Tuning an antibody Fv against a 2Fe-2S cluster binding protein

The target is a 2Fe-2S iron-sulfur cluster binding domain-containing protein from Burkholderiales, possibly just one domain of it. Its site spans the loop from E29 to D32, a strand carrying Q69 and V71, and the C-terminal stretch from R108 to A111. All structures here are computed, and every change in binding is a prediction rather than a measurement.

Target sequence: MPGSSPTPLVSDQTSGSDSGHRVFTARVERADLSFEAPASVPLLQAAELAGLALRNSCRNGTCRTCLCQLVSGEVVYRVEWPGLSAEEKQQGYILPCVAHPSSDLVIRLPA

Starting Fv: VH: EVKLEESGGGLVQPGGSMKLSCAASGFTFSEYTMDWVRQSPEKGLEWVAEIRPKKSPPAIHYAESVKGRFTVSRDDSKSSVYLQMNSLRAEDTGIYYCSGESLKYWGQGTLVTVSA VL: QVVLTQSPGIMSASPGEKVTITCSASSSVIFMYWFQQKPGTSPKLWIYSTNKLASGVPARFRGSGSGTSYSLTISRMEAEDAATYYCQQIDFDSATFGGGTKLEIK

In silico complex, binder last:
Amino acid sequence: MPGSSPTPLVSDQTSGSDSGHRVFTARVERADLSFEAPASVPLLQAAELAGLALRNSCRNGTCRTCLCQLVSGEVVYRVEWPGLSAEEKQQGYILPCVAHPSSDLVIRLPA
Amino acid sequence: EVKLEESGGGLVQPGGSMKLSCAASGFTFSEYTMDWVRQSPEKGLEWVAEIRPKKSPPAIHYAESVKGRFTVSRDDSKSSVYLQMNSLRAEDTGIYYCSGESLKYWGQGTLVTVSA
Amino acid sequence: QVVLTQSPGIMSASPGEKVTITCSASSSVIFMYWFQQKPGTSPKLWIYSTNKLASGVPARFRGSGSGTSYSLTISRMEAEDAATYYCQQIDFDSATFGGGTKLEIK
Repeated sequence: MPGSSPTPLVSDQTSGSDSGHRVFTARVERADLSFEAPASVPLLQAAELAGLALRNSCRNGTCRTCLCQLVSGEVVYRVEWPGLSAEEKQQGYILPCVAHPSSDLVIRLPA
Repeated sequence: EVKLEESGGGLVQPGGSMKLSCAASGFTFSEYTMDWVRQSPEKGLEWVAEIRPKKSPPAIHYAESVKGRFTVSRDDSKSSVYLQMNSLRAEDTGIYYCSGESLKYWGQGTLVTVSA
Repeated sequence: QVVLTQSPGIMSASPGEKVTITCSASSSVIFMYWFQQKPGTSPKLWIYSTNKLASGVPARFRGSGSGTSYSLTISRMEAEDAATYYCQQIDFDSATFGGGTKLEIK
């Protein structure tokens, strides 16, 4: 007897904000390109899935080949020592290979 | 429809000052970088300055040729960007364009002539 | 700072001719942009992200290139294509235009 059990309607309410499961939008300034940027993956991977070939090499935050700049928005790093100084972070420089979005982003690519 | 309208150009003596204005409409002005670009027959198009959105004070960058003499500002409540030009030189002569969304949209330009 | 060098500086083409304008960058860039300007008007974004035509740009235009070498091509010159074309790139703290290529109709 094939049963059709209805899917439970329990809503999954998480106390507080859980930005680790949020999906943000990243816009590349002056390129007319936007892509989905899940908080759970590095920004470089999200860009690659959207067909944007960003510069990269190490993918672990040490070589700075992936360097980009935030025009607006915020990222967090899950590695302890990304290859950026505190001043560079303050000026909006990011390493997409290890940066995770924590808001919608507007980014500028290097020349 | 995006509109950018520059004003404030004219004739000025070397060493003088002038302030340009640009009124914008048709997009969410406060979300976008605004730029000034100038043009002369000798140099073609030359980027002058950018002013970024969303910070107070906003992030600003200038071409080396105008650093220390020009000041860009924005007033998001008026959807306007300004260029204060001081210590003007003959080589600053040109048509000054306001540009929105990082050089995607352009106004018609305002002529600045620096001549004795 | 990236320097953009356009070639040629000026050229003429007859209707129906293929036209190629080049833009050389002093170091590698990811995207190149092209602007068209006719006398007495402001520049118009013509080609963005290297190879994408802006709205209203005729299909006879093509952008191509990578690294340090980029081009704008018109497959069949038309009289309305006579204009000055500028290449452009954006760096973190600046933007740079090429010197322009003036394209005239013969």

Numbering is sequential along each chain. Antibody residues are marked heavy or light, and unmarked residues belong to the target. Each variant is built on, and compared with, the best design so far, called the template.

With heavy K54N + light I30D + light F92T, the modelled interaction gets weaker. Light F92, in CDR-L3, lies against L67, C68, Q69, Y93, L109 and P110, while the smaller threonine reaches only Q69 and Y93. Light D30 forms a salt bridge with R55 but leaves L109 and P110, and heavy K54 had little contact to lose. Losing the aromatic ring is a plausible cause, though the pose also shifts.

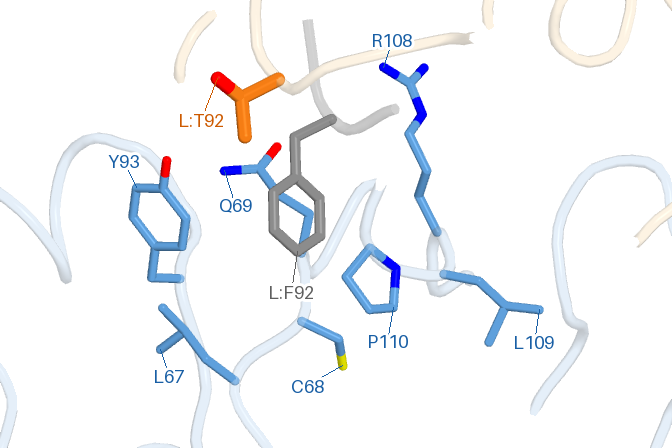
Light F92T, with the old side chain gray, the new one orange, and target residues including L67, Y93, L109 and P110 blue. Each close-up shows one of several predicted models, with close polar atoms joined by dashes; the text goes by what most predictions agree on, which may be fewer bonds.

Heavy T33S, in CDR-H1, is predicted to be harmful. Both side chains hydrogen-bond to E29, so the contacts do not explain the result. Threonine's methyl group may help orient the hydroxyl.

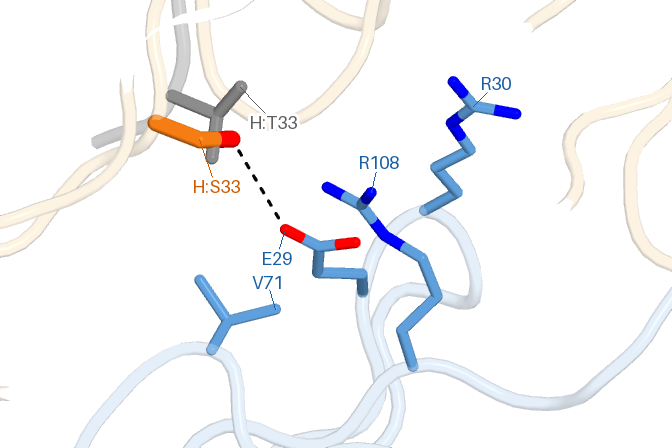
Heavy T33S with target E29, R30, V71 and R108.

Heavy D35T + light I90R + light D91S is expected to be a much weaker binder. The model cannot place it reliably, so its contacts are unknown. In the template, light I90 rests against R30 and R108, and light D91 against A111. Adding an arginine beside target arginines while removing acids could well be repulsive.

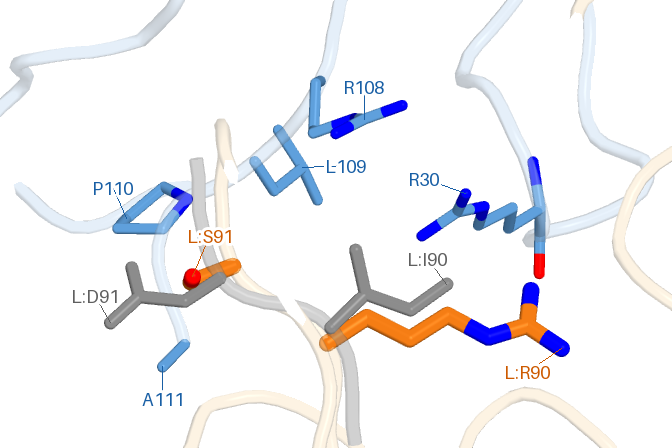
Light I90R + light D91S, laid onto the template's pose, with target R30, R108 and A111.

Light D93N makes the modelled interaction stronger. The aspartate in CDR-L3 only grazes Q69 and Y93, whereas the asparagine hydrogen-bonds to Q69. Shedding a negative charge that has no partner probably helps. This variant becomes the template.

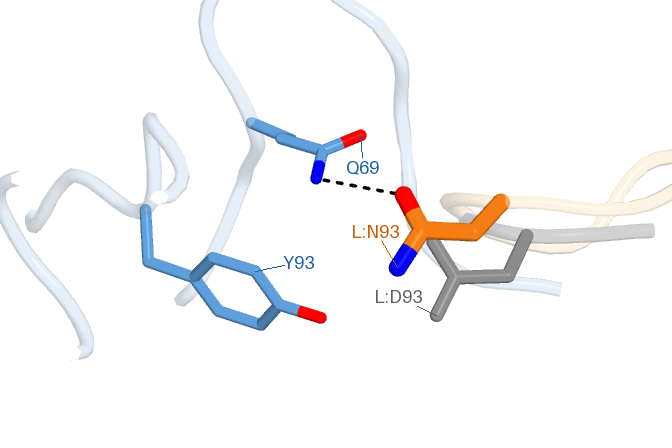
Light D93N with target Q69 and Y93.

For heavy R52W + light I90T + light D91Q, the prediction is weaker binding. In CDR-H2, tryptophan lies against Q69, V71 and R108 but lacks the arginine's hydrogen bond to Q69. Light T90 keeps R30 and loses R108, while light Q91 still touches A111. Either loss could contribute, and the template stays.

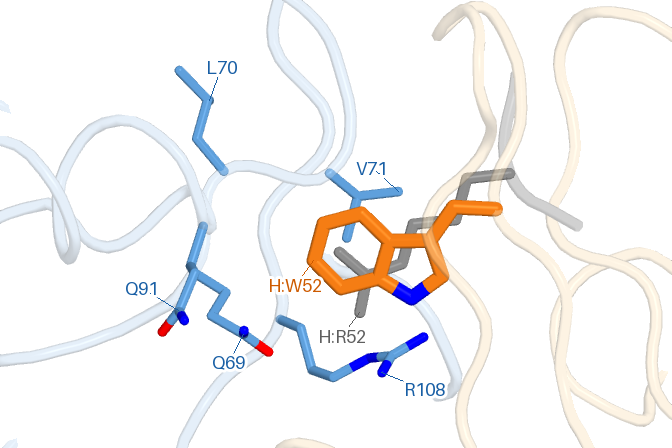
Heavy R52W with target Q69, V71 and R108.

Light S28V + light I30P, both in CDR-L1, is predicted to be harmful. Light position 28 stays at the fringe. Light I30 in this template touches R55, P110 and A111 and makes a backbone hydrogen bond with A111. Proline, which has no backbone NH, picks up L109 but gives up R55 and that bond, a possible reason for the decline.

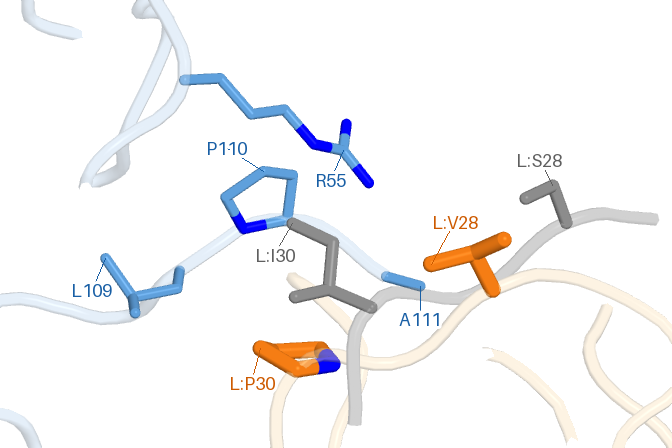
Light S28V + light I30P with target R55, L109, P110 and A111.

Heavy S102N + heavy L103I, in CDR-H3, is expected to give a stronger binder. The asparagine hydrogen-bonds to the backbone of R30, and the isoleucine settles against R30, which leucine scarcely reached. Elsewhere, heavy D35 gains a salt bridge with R30, and light Y48 and light S49 gain hydrogen bonds to D32 and the A31 backbone. The pair seems to seat this target loop better, and both substitutions are carried forward.

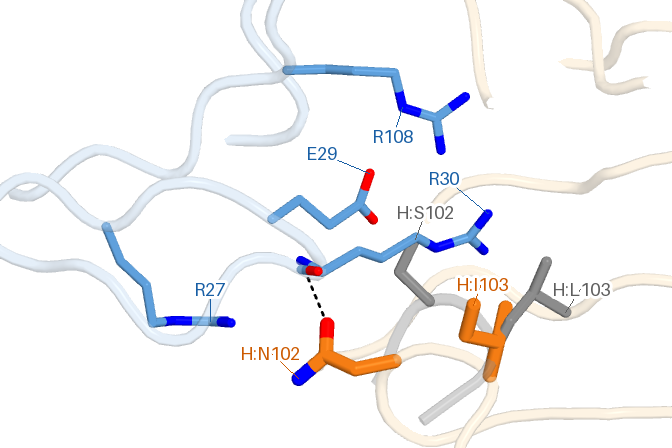
Heavy S102N + heavy L103I with target R27, E29, R30 and R108.

The modelled interaction weakens with heavy N102S + light I90Y. Serine keeps the bond to the R30 backbone, but tyrosine loses isoleucine's contact with R108, and the salt bridge from heavy D35 to R30 disappears. The ring may be too bulky for this spot.

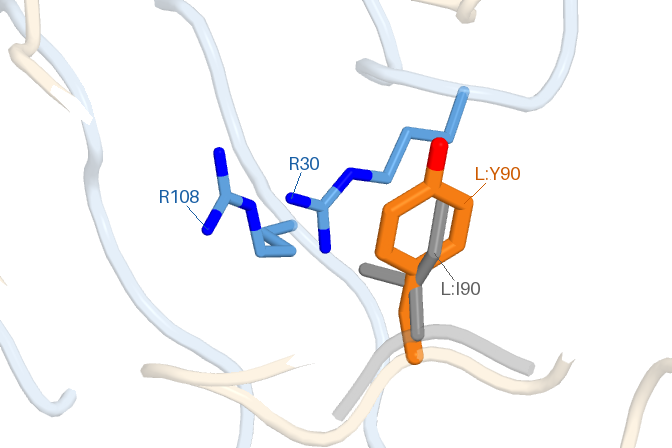
Light I90Y with target R30 and R108.

Heavy N102S + light N93D is expected to be a weaker binder. Serine now hardly reaches R30, and aspartate loses the hydrogen bonds that light N93 makes to Q69 and Y93. Both substitutions undo parts of earlier gains, so their shares cannot be separated.

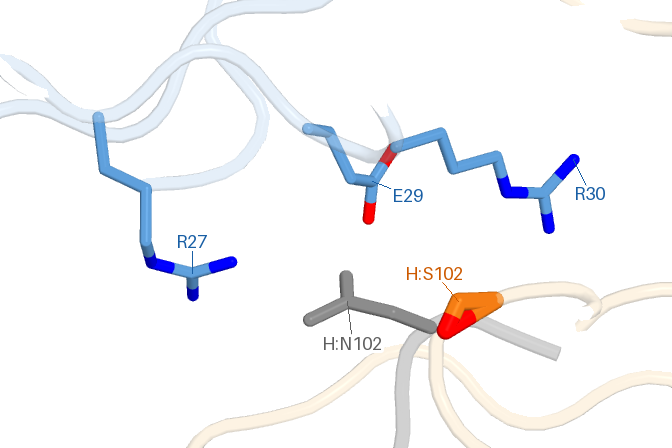
Heavy N102S with target R27, E29 and R30.

Heavy N102S + light D91N also comes out as harmful in the prediction. Serine still hydrogen-bonds to R30, without asparagine's packing. Light D91 makes hydrogen bonds with R108 and the backbone of A111, whereas light N91 only brushes them. An acid may suit this position because the basic R108 is close.

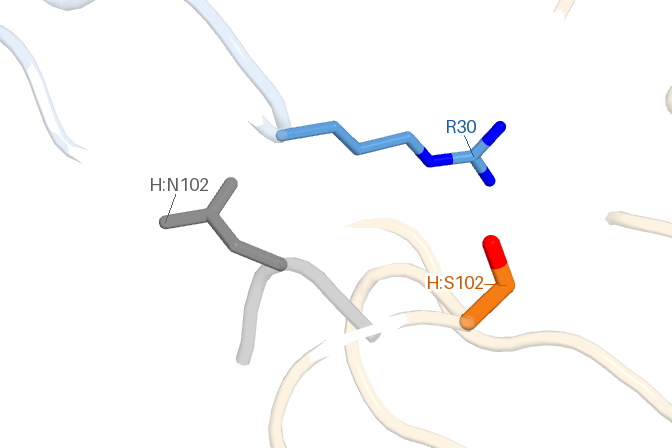
Heavy N102S with target R30, the old binder laid onto the new pose.

With heavy R52K + light I30V, predicted binding is weaker. Lysine keeps the hydrogen bond to Q69 and the positive charge near R108, but no longer touches V71. Valine retains A111 while losing R55, P110 and the backbone bond. Both shorter side chains appear to cover less of the target.

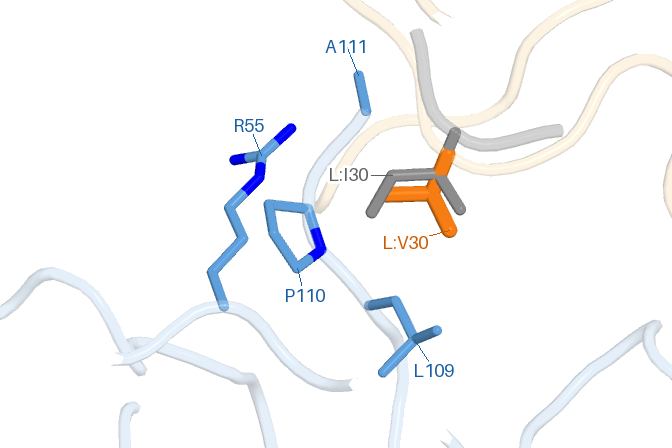
Light I30V with target R55, L109, P110 and A111.

Light K52P + light D91N makes the modelled interaction much weaker. Light N91 again loses the aspartate's hydrogen bonds. Light K52, in CDR-L2, only skims A31, D32 and L33, and proline makes no lasting contact. Proline might distort its loop, since neighbouring light Y48 loses its bond to D32.

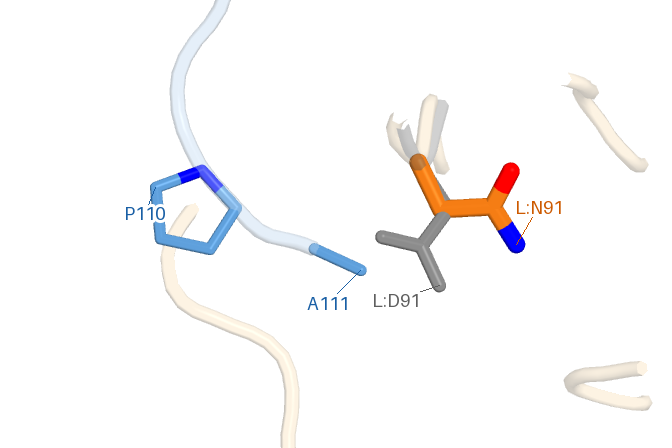
Light D91N with target P110 and A111.

Heavy R52D + light Y33F + light N93R is predicted to be helpful. Heavy R52 held a positive charge near R108, and aspartate turns that into a salt bridge. Light F33 still rests on R30 without tyrosine's hydrogen bond, and light R93 only grazes Y93. Heavy E50 gains a salt bridge with R30, and heavy A59 and heavy I60 reach Q91. The charge reversal is an appealing explanation, but it is not tested alone. All three substitutions enter the template.

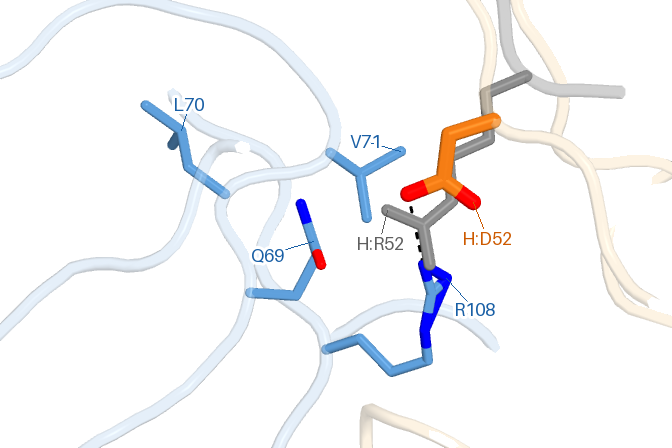
Heavy R52D with target Q69, V71 and R108.

Light Y48N, a framework substitution, is expected to give a far weaker binder. Tyrosine covers A31 and D32 and hydrogen-bonds to D32, while asparagine offers only a bond to the A31 backbone. The heavy chain's contacts with Q91 vanish too, suggesting that the ring steadies the whole arrangement.

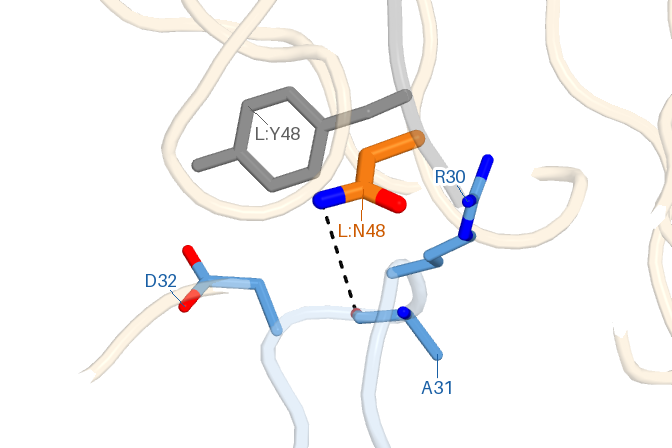
Light Y48N with target R30, A31 and D32.

Under heavy N102R + light F33Y, predicted binding falls sharply, and no trustworthy pose emerges. Both positions touch R30 in the template. Earlier templates accommodated light Y33, so suspicion falls on placing an arginine against R30, though this remains an inference.

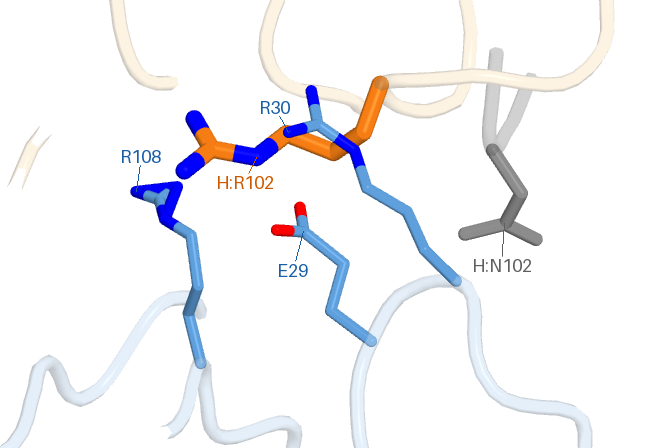
Heavy N102R, laid onto the template's pose, with target E29, R30 and R108.

The best design overall carries heavy R52D + heavy S102N + heavy L103I + light Y33F + light D93R. It is expected to be a much stronger binder than the starting Fv, and its interface is modelled with confidence.

Final Fv: VH: EVKLEESGGGLVQPGGSMKLSCAASGFTFSEYTMDWVRQSPEKGLEWVAEIDPKKSPPAIHYAESVKGRFTVSRDDSKSSVYLQMNSLRAEDTGIYYCSGENIKYWGQGTLVTVSA VL: QVVLTQSPGIMSASPGEKVTITCSASSSVIFMFWFQQKPGTSPKLWIYSTNKLASGVPARFRGSGSGTSYSLTISRMEAEDAATYYCQQIDFRSATFGGGTKLEIK

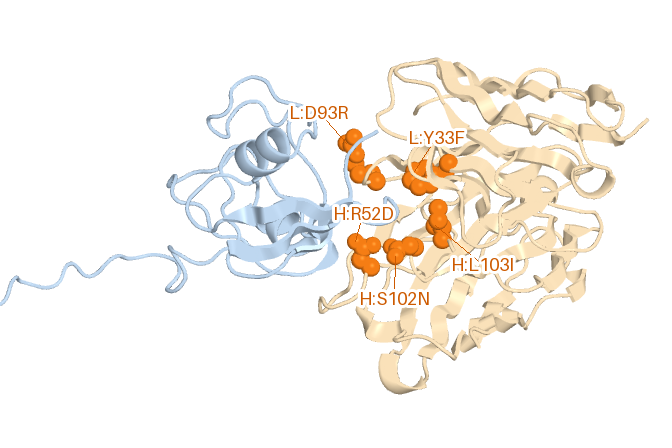
The final complex, with the target pale blue, the binder pale orange, and side chains that differ from the start as orange spheres.

The predictions favor a binder that meets R30 and R108 with acids, at heavy D35, heavy E50 and heavy D52, and surrounds R30 with heavy N102, heavy I103 and light F33. They favor aromatic rings at light F92, over the patch from L67 to P110's neighbourhood at the C-terminus, and at light Y48, over A31 and D32. Heavy T33 suits E29, light I30 and light D91 hold A111, and isoleucine is preferred at light position 90. They disfavor an acid at light position 93, proline at light positions 30 and 52, smaller replacements for those rings, and new positive charge beside the target's arginines. Only heavy T33S, light D93N and light Y48N are tested alone, so the other preferences are less certain.